Mutating a minibinder against a glycosyltransferase C-terminal domain

The binder covered a patch of hydrophobic strands and an adjoining helix, bordered by charged residues, on a glycosyltransferase family 28 C-terminal domain protein from Bacillota. All structures and outcomes described here were computed, and none has been tested in the laboratory.

Target sequence: MIFVTVGTHEQQFNRLIKEVDRLKGEGFIQDEVFIQTGYSSYIPQYCEWEKIISYEKMNKLIEGSDVIITHGGPATFMGVFAKGKTPIVVPRQKNLESM

Starting sequence of the 76-residue binder: PPAYAIYFRVGGGPRAFFIDFDEDDDDDEEAELDARALLTAIRLARLARRGDERRVRRLAPRFARLQAALRRRRRQ

Modelled complex:
Amino acid sequence: MIFVTVGTHEQQFNRLIKEVDRLKGEGFIQDEVFIQTGYSSYIPQYCEWEKIISYEKMNKLIEGSDVIITHGGPATFMGVFAKGKTPIVVPRQKNLESM
Amino acid sequence: PPAYAIYFRVGGGPRAFFIDFDEDDDDDEEAELDARALLTAIRLARLARRGDERRVRRLAPRFARLQAALRRRRRQ
């Protein structure tokens, strides 16, 4: 299972959601996929999804998933590390990328 | 580098694989590079979870090249 979360920030992150959904629909991703879409407007066509999930459900998804893709929110990031897993982090535009 | 990257460990500890997506736009060529980077990162994350560091080291350069291509395309 792959768990994807863009968090609950009001900024849109449709690019990540669309890309995962497309890859699932085209067969490049064969896993079951669950996406927490937050406030992003894109509605997945090929993946299970929910806008907002409880902390308890998030922990179960992290624990039950082989791959976690996250926007990099600190709570999610540290939660994945605490379970001994390697996350894929796709930061939002406001990351510190300038030196 | 971003502060959230401070937990990288080479050779066996927990790590994170980063993908820099640009803002949400309609550039199809950039979307293709994003897709390739994402699929490669998924394979890397699975290999790392299994402790298959040999395959992680073999595949990681492809991931780095994909990210470099994305950065060049956005700046040029």

At the start, the binder strand carrying F17 and I19 paired with the target backbone at P87 and V89. Beside it, a binder helix laid L38, L39, A41, I42 and A45 across target residues including L23, V67, I69 and I88. Each variant was compared with the parent sequence, meaning the best design up to that point. All mutations are in the binder.

1. The variant with D22R and R49N was predicted to bind much more tightly. In the binder helix, R49 had formed a salt bridge with target D66 but lay near the like charge of target K85. The neutral N49 rested against K85 and hydrogen-bonded to the target backbone at D66 and T86, while binder R50 took over the salt bridge and binder A48 met T86. Loop position 22, previously without a steady contact, reached target Q93. Relief of repulsion probably helped, although the mutations were not separated. Both entered the parent sequence.

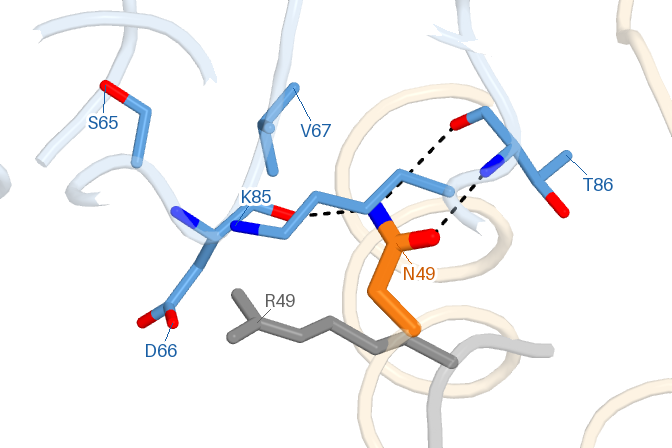
R49N beside target D66, K85 and T86, with the old side chain in gray, the new one in orange and target residues in blue. Each close-up shows one of several predicted models, with close polar atoms joined by dashes; a bond that most other predictions lack is treated as absent in the text.

2. With R15L and F17W, predicted affinity decreased. The binder's loop residue R15 had leaned on target F81, whereas leucine only grazed target T86. On the strand, tryptophan traded the phenylalanine's contact with target T86 for one with I88, keeping the backbone pairing with V89 but losing that with P87. Binder A48 also left T86. The larger ring may have pried open this end of the strand pair, and the parent sequence was kept.

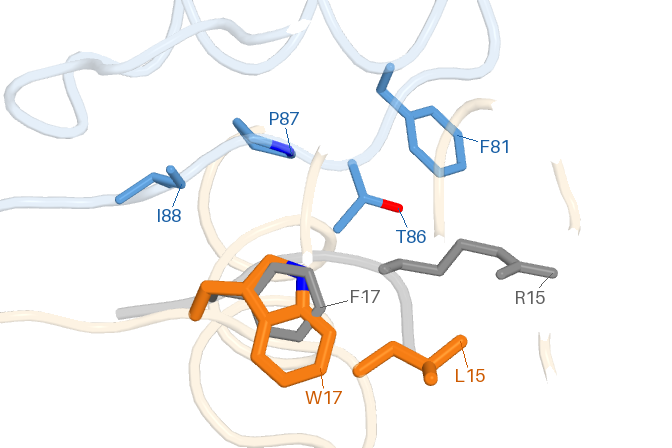
F17W and R15L near target F81, T86, P87 and I88.

3. The combination of I19V and F21S was disfavored by the calculation. Valine preserved the strand's hydrogen bonding to target V89 but touched V90 in place of I88. In the following loop, binder F21 had nestled among target R15, L16, E19 and V90, where the small, polar serine made only glancing contacts. Binder L38 lost target L23 as well. Both mutations removed nonpolar bulk, which probably left the surface poorly filled, and neither was retained.

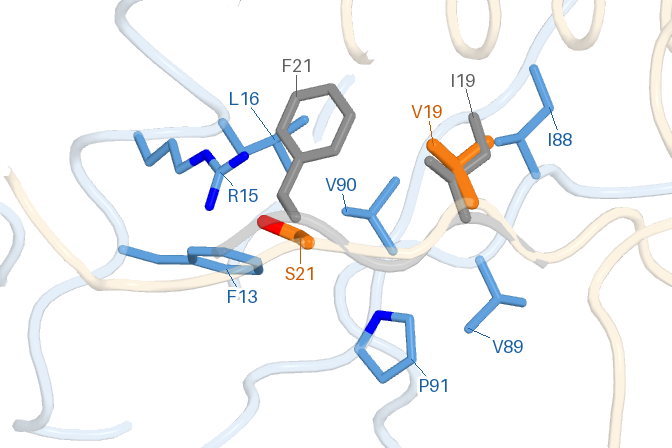
F21S and I19V with target R15, L16, I88, V89 and V90.

4. N49Y alone came out behind in the prediction. Tyrosine still lay against target D66 and K85, but the asparagine's hydrogen bonds to the target backbone disappeared, as did the contact between binder A48 and target T86. This helix position seemed to suit a compact amide, able to reach backbone groups, better than a bulky ring. N49 stayed.

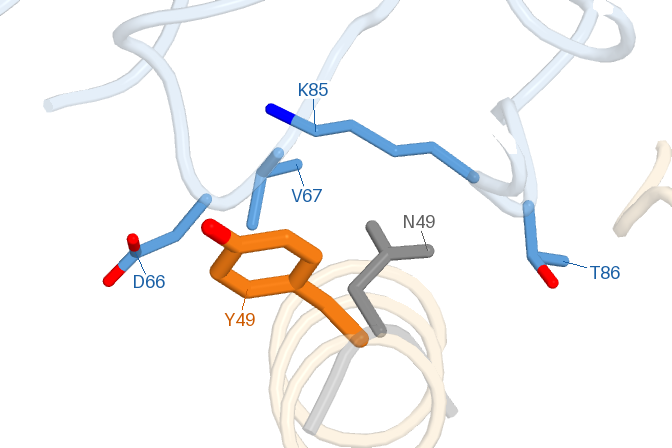
N49Y next to target D66, K85 and T86.

5. A variant carrying R46D and A48L was predicted to bind more weakly. Reversing the charge at helix position 46 broke a salt bridge with target D31 and placed a carboxylate near target D66. Leucine at 48 touched target T86, as alanine had. Elsewhere, binder F17 gained target I88 and binder I42 lost target I2. Putting an acid beside an acidic rim was the likeliest cause, though it was not tested alone. The pair was discarded.

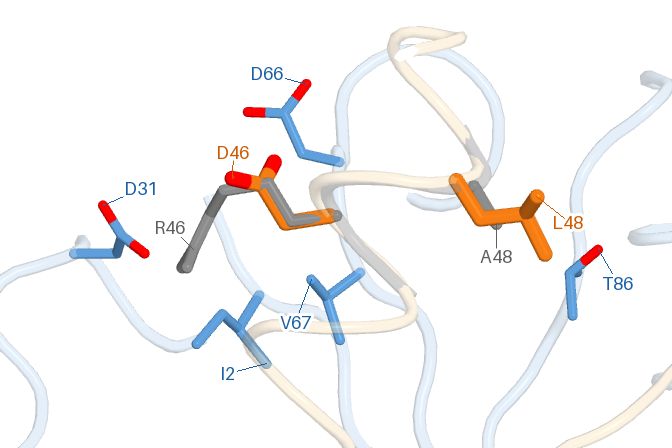
R46D and A48L near target D31, D66 and T86.

6. R15Y with I19L left predicted affinity essentially unchanged. Tyrosine shifted the binder loop's contact from target F81 to T86, which binder N49 now also lay against. Leucine maintained the strand pairing with target V89 and touched V90 instead of I88. The exchanges of contact may have roughly balanced, and the parent sequence stood.

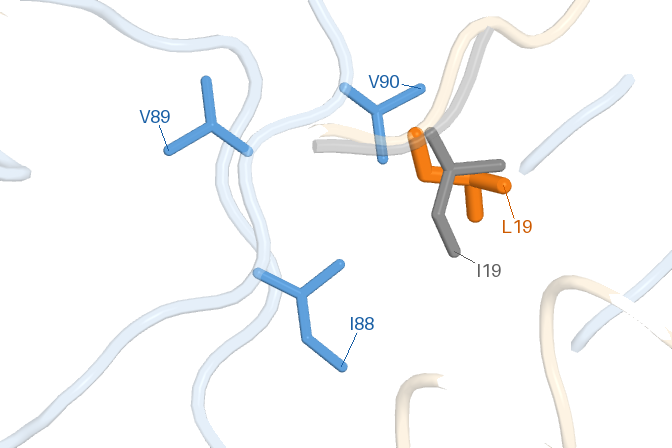
I19L alongside target I88, V89 and V90.

7. A35R was neither favored nor disfavored by the calculation. Alanine in the binder helix had only brushed target E19, R22 and L23. Arginine formed a salt bridge with E19 and lay along L23, but it also approached the positive charge of target R22. Attraction and repulsion may have canceled on this mixed surface, so the mutation was not adopted here.

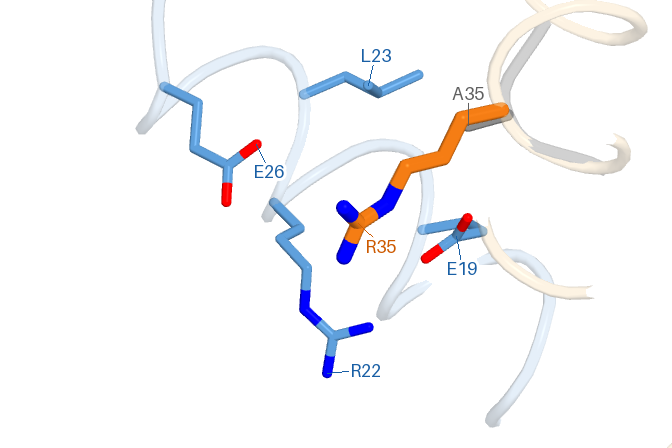
A35R facing target E19, R22, L23 and E26.

8. Predicted affinity fell when F17M and L39Q were combined. Methionine held the strand's backbone bonds to target P87 and V89 but lacked the ring's contact with T86. Glutamine in the helix still touched target L23 and F28, now presenting a polar amide to nonpolar neighbors. Binder L38 gained target E19, while binder I42 and A48 lost target I2 and T86, respectively. Poorer hydrophobic packing at either mutated site could explain the result, and both were dropped.

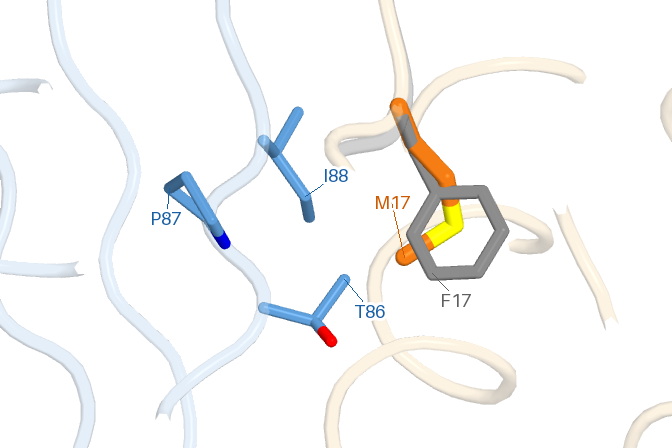
F17M beside target T86, P87 and I88.

9. V10L together with D25P came out ahead in the prediction. Leucine extended a binder loop to target F81, with which valine had made no steady contact. In another loop, D25 had by now only a marginal contact with target R15, and proline settled against that side chain. Binder D34 also lay against target R15, although binder R50 lost its salt bridge with target D66. Added packing, and perhaps a loop stiffened by proline, may have outweighed that loss. Both mutations joined the parent sequence.

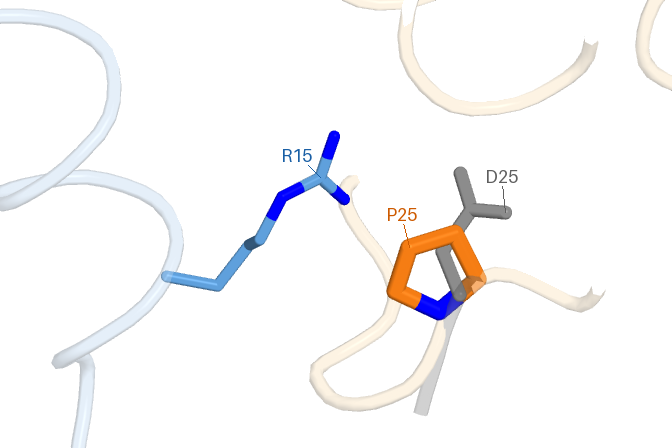
D25P against target R15.

10. The calculation disfavored A35K with L38N. Lysine reached target L23 and F28, which alanine had not, while asparagine exchanged the leucine's hydrophobic contact with L23 for a hydrogen bond to target E19. Other contacts shifted in both directions: binder R50 regained its salt bridge, but binder I42 and A45 lost target I2 and V67. The hydrogen bond may have been poor compensation for a leucine on the helix's nonpolar face. The parent sequence was unchanged.

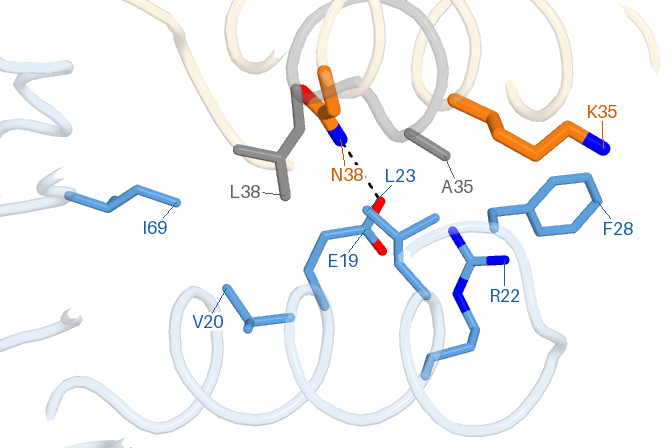
L38N and A35K near target E19, R22, L23 and F28.

11. Y4R and the reversion L10V made no appreciable difference to predicted affinity. Loop position 4 had no steady target contact with either side chain. Valine at 10 gave up target F81, but binder F8 took its place, and the salt bridge from binder R50 to target D66 returned. This hinted that L10 was replaceable and that D25P had mattered more in variant 9, without proving it. Y4 and L10 remained.

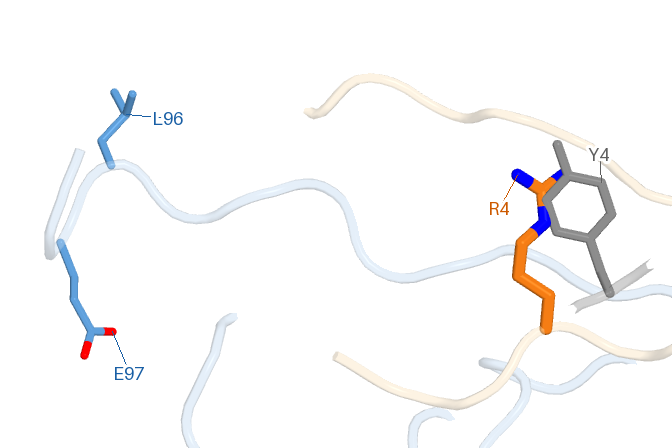
Y4R with target L96 and E97.

12. I19W paired with D20N was predicted to weaken binding. Tryptophan kept the strand's backbone bonding to target V89 but touched V90 rather than I88. At loop position 20, where aspartate had no steady partner, asparagine merely skimmed target P91 and Q93. Binder R50 recovered its salt bridge. Leucine at 19 had made the same switch to V90 in variant 6 without a net penalty, so the contacts alone did not explain the loss; the indole may have been too large. Neither mutation was kept.

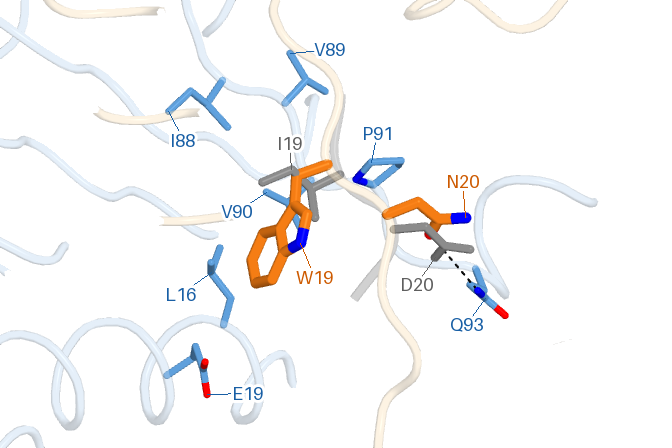
I19W and D20N among target I88, V89, V90, P91 and Q93.

13. R15Y and I19L, applied to the newer parent sequence, again came out level in the prediction. Tyrosine rested on target T86, where the binder's arginine had made only light contacts. Leucine kept target I88 and the pairing with V89, and added V90. Binder A16, E23 and L38 gained target F81, R15 and E19, respectively. These additions brought no computed benefit, showing that more contacts need not mean a better design, and the pair was set aside.

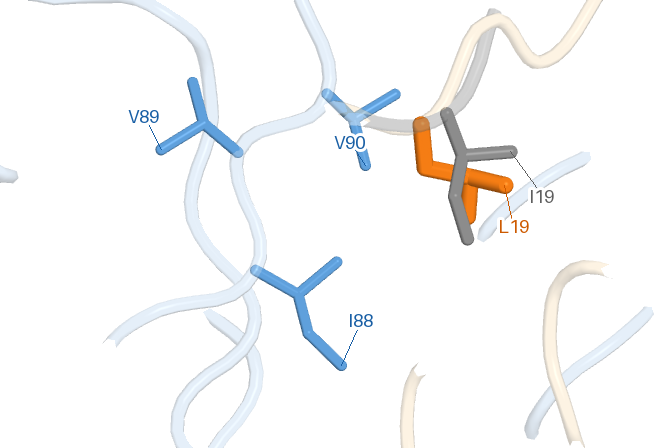
I19L over target I88, V89 and V90.

14. When A35R was made in the current parent sequence, predicted affinity increased. Arginine lay against target E19, which alanine had scarcely reached, but formed no salt bridge and sat near target R15 and R22. Direct charge attraction was therefore an unlikely explanation. The surroundings rearranged: binder E23 met target N14, binder L38 met target L16, and the backbone of binder A31 hydrogen-bonded to target R15, while binder D34, L39 and I42 each lost a contact. The contrast with variant 7 suggested that the benefit depended on the V10L and D25P background. A35R was carried forward.

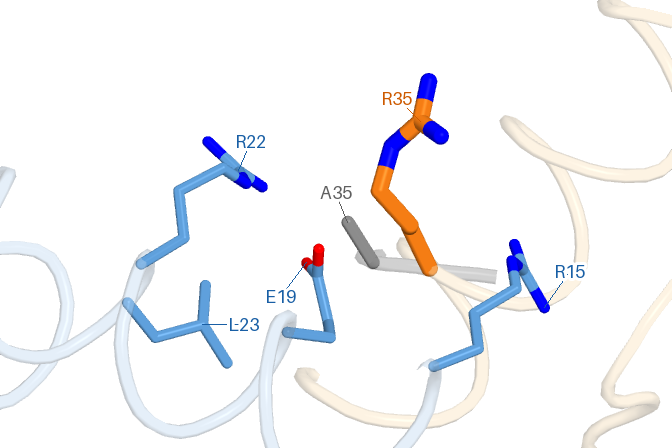
A35R amid target R15, E19, R22 and L23.

15. E23L came out behind the new parent sequence in the prediction. The binder's glutamate had lain along target Q12, F13 and N14 and hydrogen-bonded to the backbone of target N14 and R15. Leucine could not make those bonds and only grazed target R15. Binder A31 lost its hydrogen bond, and binder L38 slid from target L16 and E19 to L23. The carboxylate had apparently anchored this loop at the start of the target helix, where backbone NH groups are typically exposed. E23 was retained.

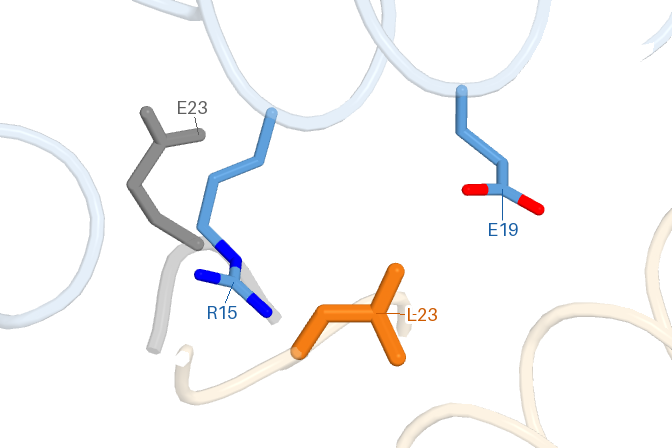
E23L near target R15 and E19, with the old binder laid onto the new pose.

16. The R15W and I19L variant was predicted to bind more weakly. The binder's R15 had been hydrogen-bonded to target T86, and tryptophan stayed against T86 with a hydrogen bond through its backbone instead. Leucine added contacts with target I88 and V90, and binder R35 bridged to target E26, but binder I42 lost I88 and binder L38 moved from target L16 to L23. Since I19L had been tolerated alongside tyrosine, tryptophan was the more likely culprit, although the parent sequence had also changed. Both mutations were rejected.

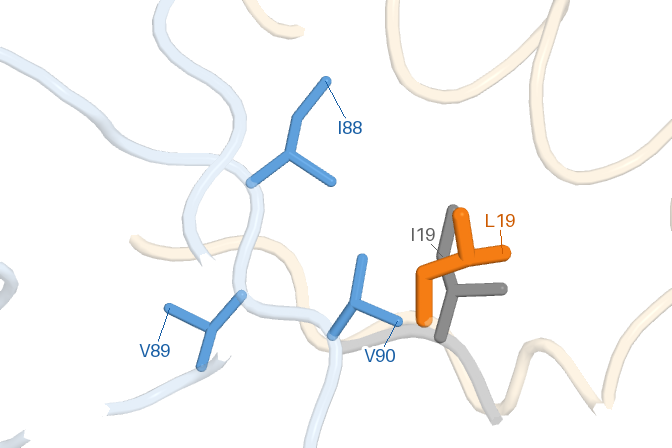
I19L next to target I88, V89 and V90.

17. A31E lowered predicted affinity. With alanine, the binder's helix backbone had hydrogen-bonded to target R15; with glutamate, that bond vanished and the residue hardly touched the arginine, despite their opposite charges. Binder D34 came to rest against target R15, and binder R35 gained salt bridges with target E19 and E26, yet these did not compensate. A small side chain probably allowed the close backbone approach, and A31 stayed.

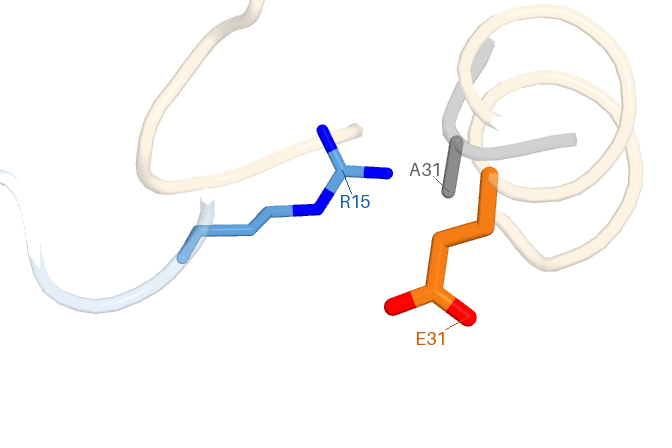
A31E beside target R15.

18. P14Q was roughly neutral in the calculation. Glutamine lay against target F81 as proline had, while the neighboring binder R15 lost its hydrogen bond to target T86. This loop seemed tolerant of both changes, and proline was left in place.

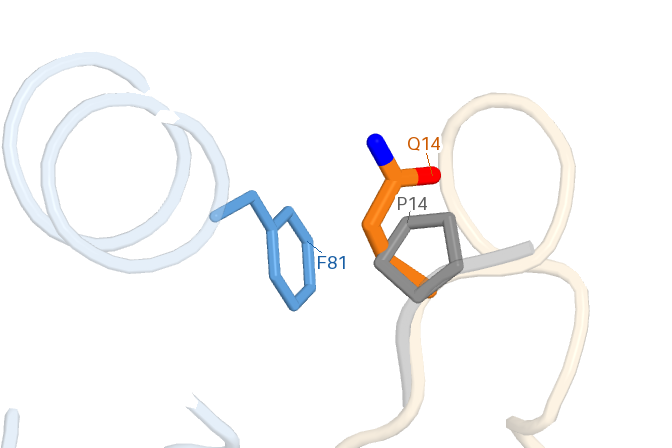
P14Q against target F81.

The best design overall was variant 14, which carried V10L, D22R, D25P, A35R and R49N. It was predicted to bind much more tightly than the starting design, with a confidently modelled interface.

Final sequence: PPAYAIYFRLGGGPRAFFIDFREDPDDDEEAELDRRALLTAIRLARLANRGDERRVRRLAPRFARLQAALRRRRRQ

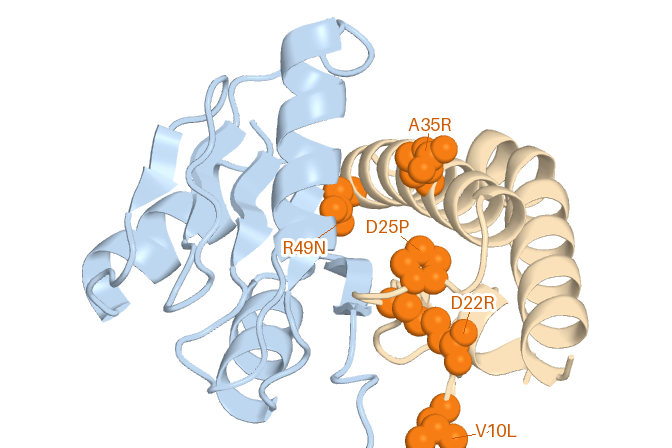
The final complex, with the target in pale blue, the binder in pale orange and the side chains that differ from the start as orange spheres.

The predictions favored a binder that paired a strand with target P87 and V89 and covered the adjoining surface with well-fitted nonpolar side chains. In the binder, this meant phenylalanine at 17 and 21, isoleucine or leucine at 19, and leucine at 38 and 39. Binder A41, I42 and A45 covered target V67, I69 and I88, but were never mutated. Variants with tryptophan at 15, 17 or 19, or polar residues at 21, 38 or 39, were disfavored, though each carried a second mutation.

At the edges, the calculation favored polar groups matched to the target backbone: binder N49 at target D66 and T86, and binder E23 at target N14 and R15. It preferred a small residue at binder 31, and arginine at binder 35 once L10 and P25 were present. Binder R46 and R50 complemented target D31 and D66. The predictions argued against a bulky ring at 49, leucine at 23, glutamate at 31 and probably an acid at 46, and against assuming that an added salt bridge would improve a design.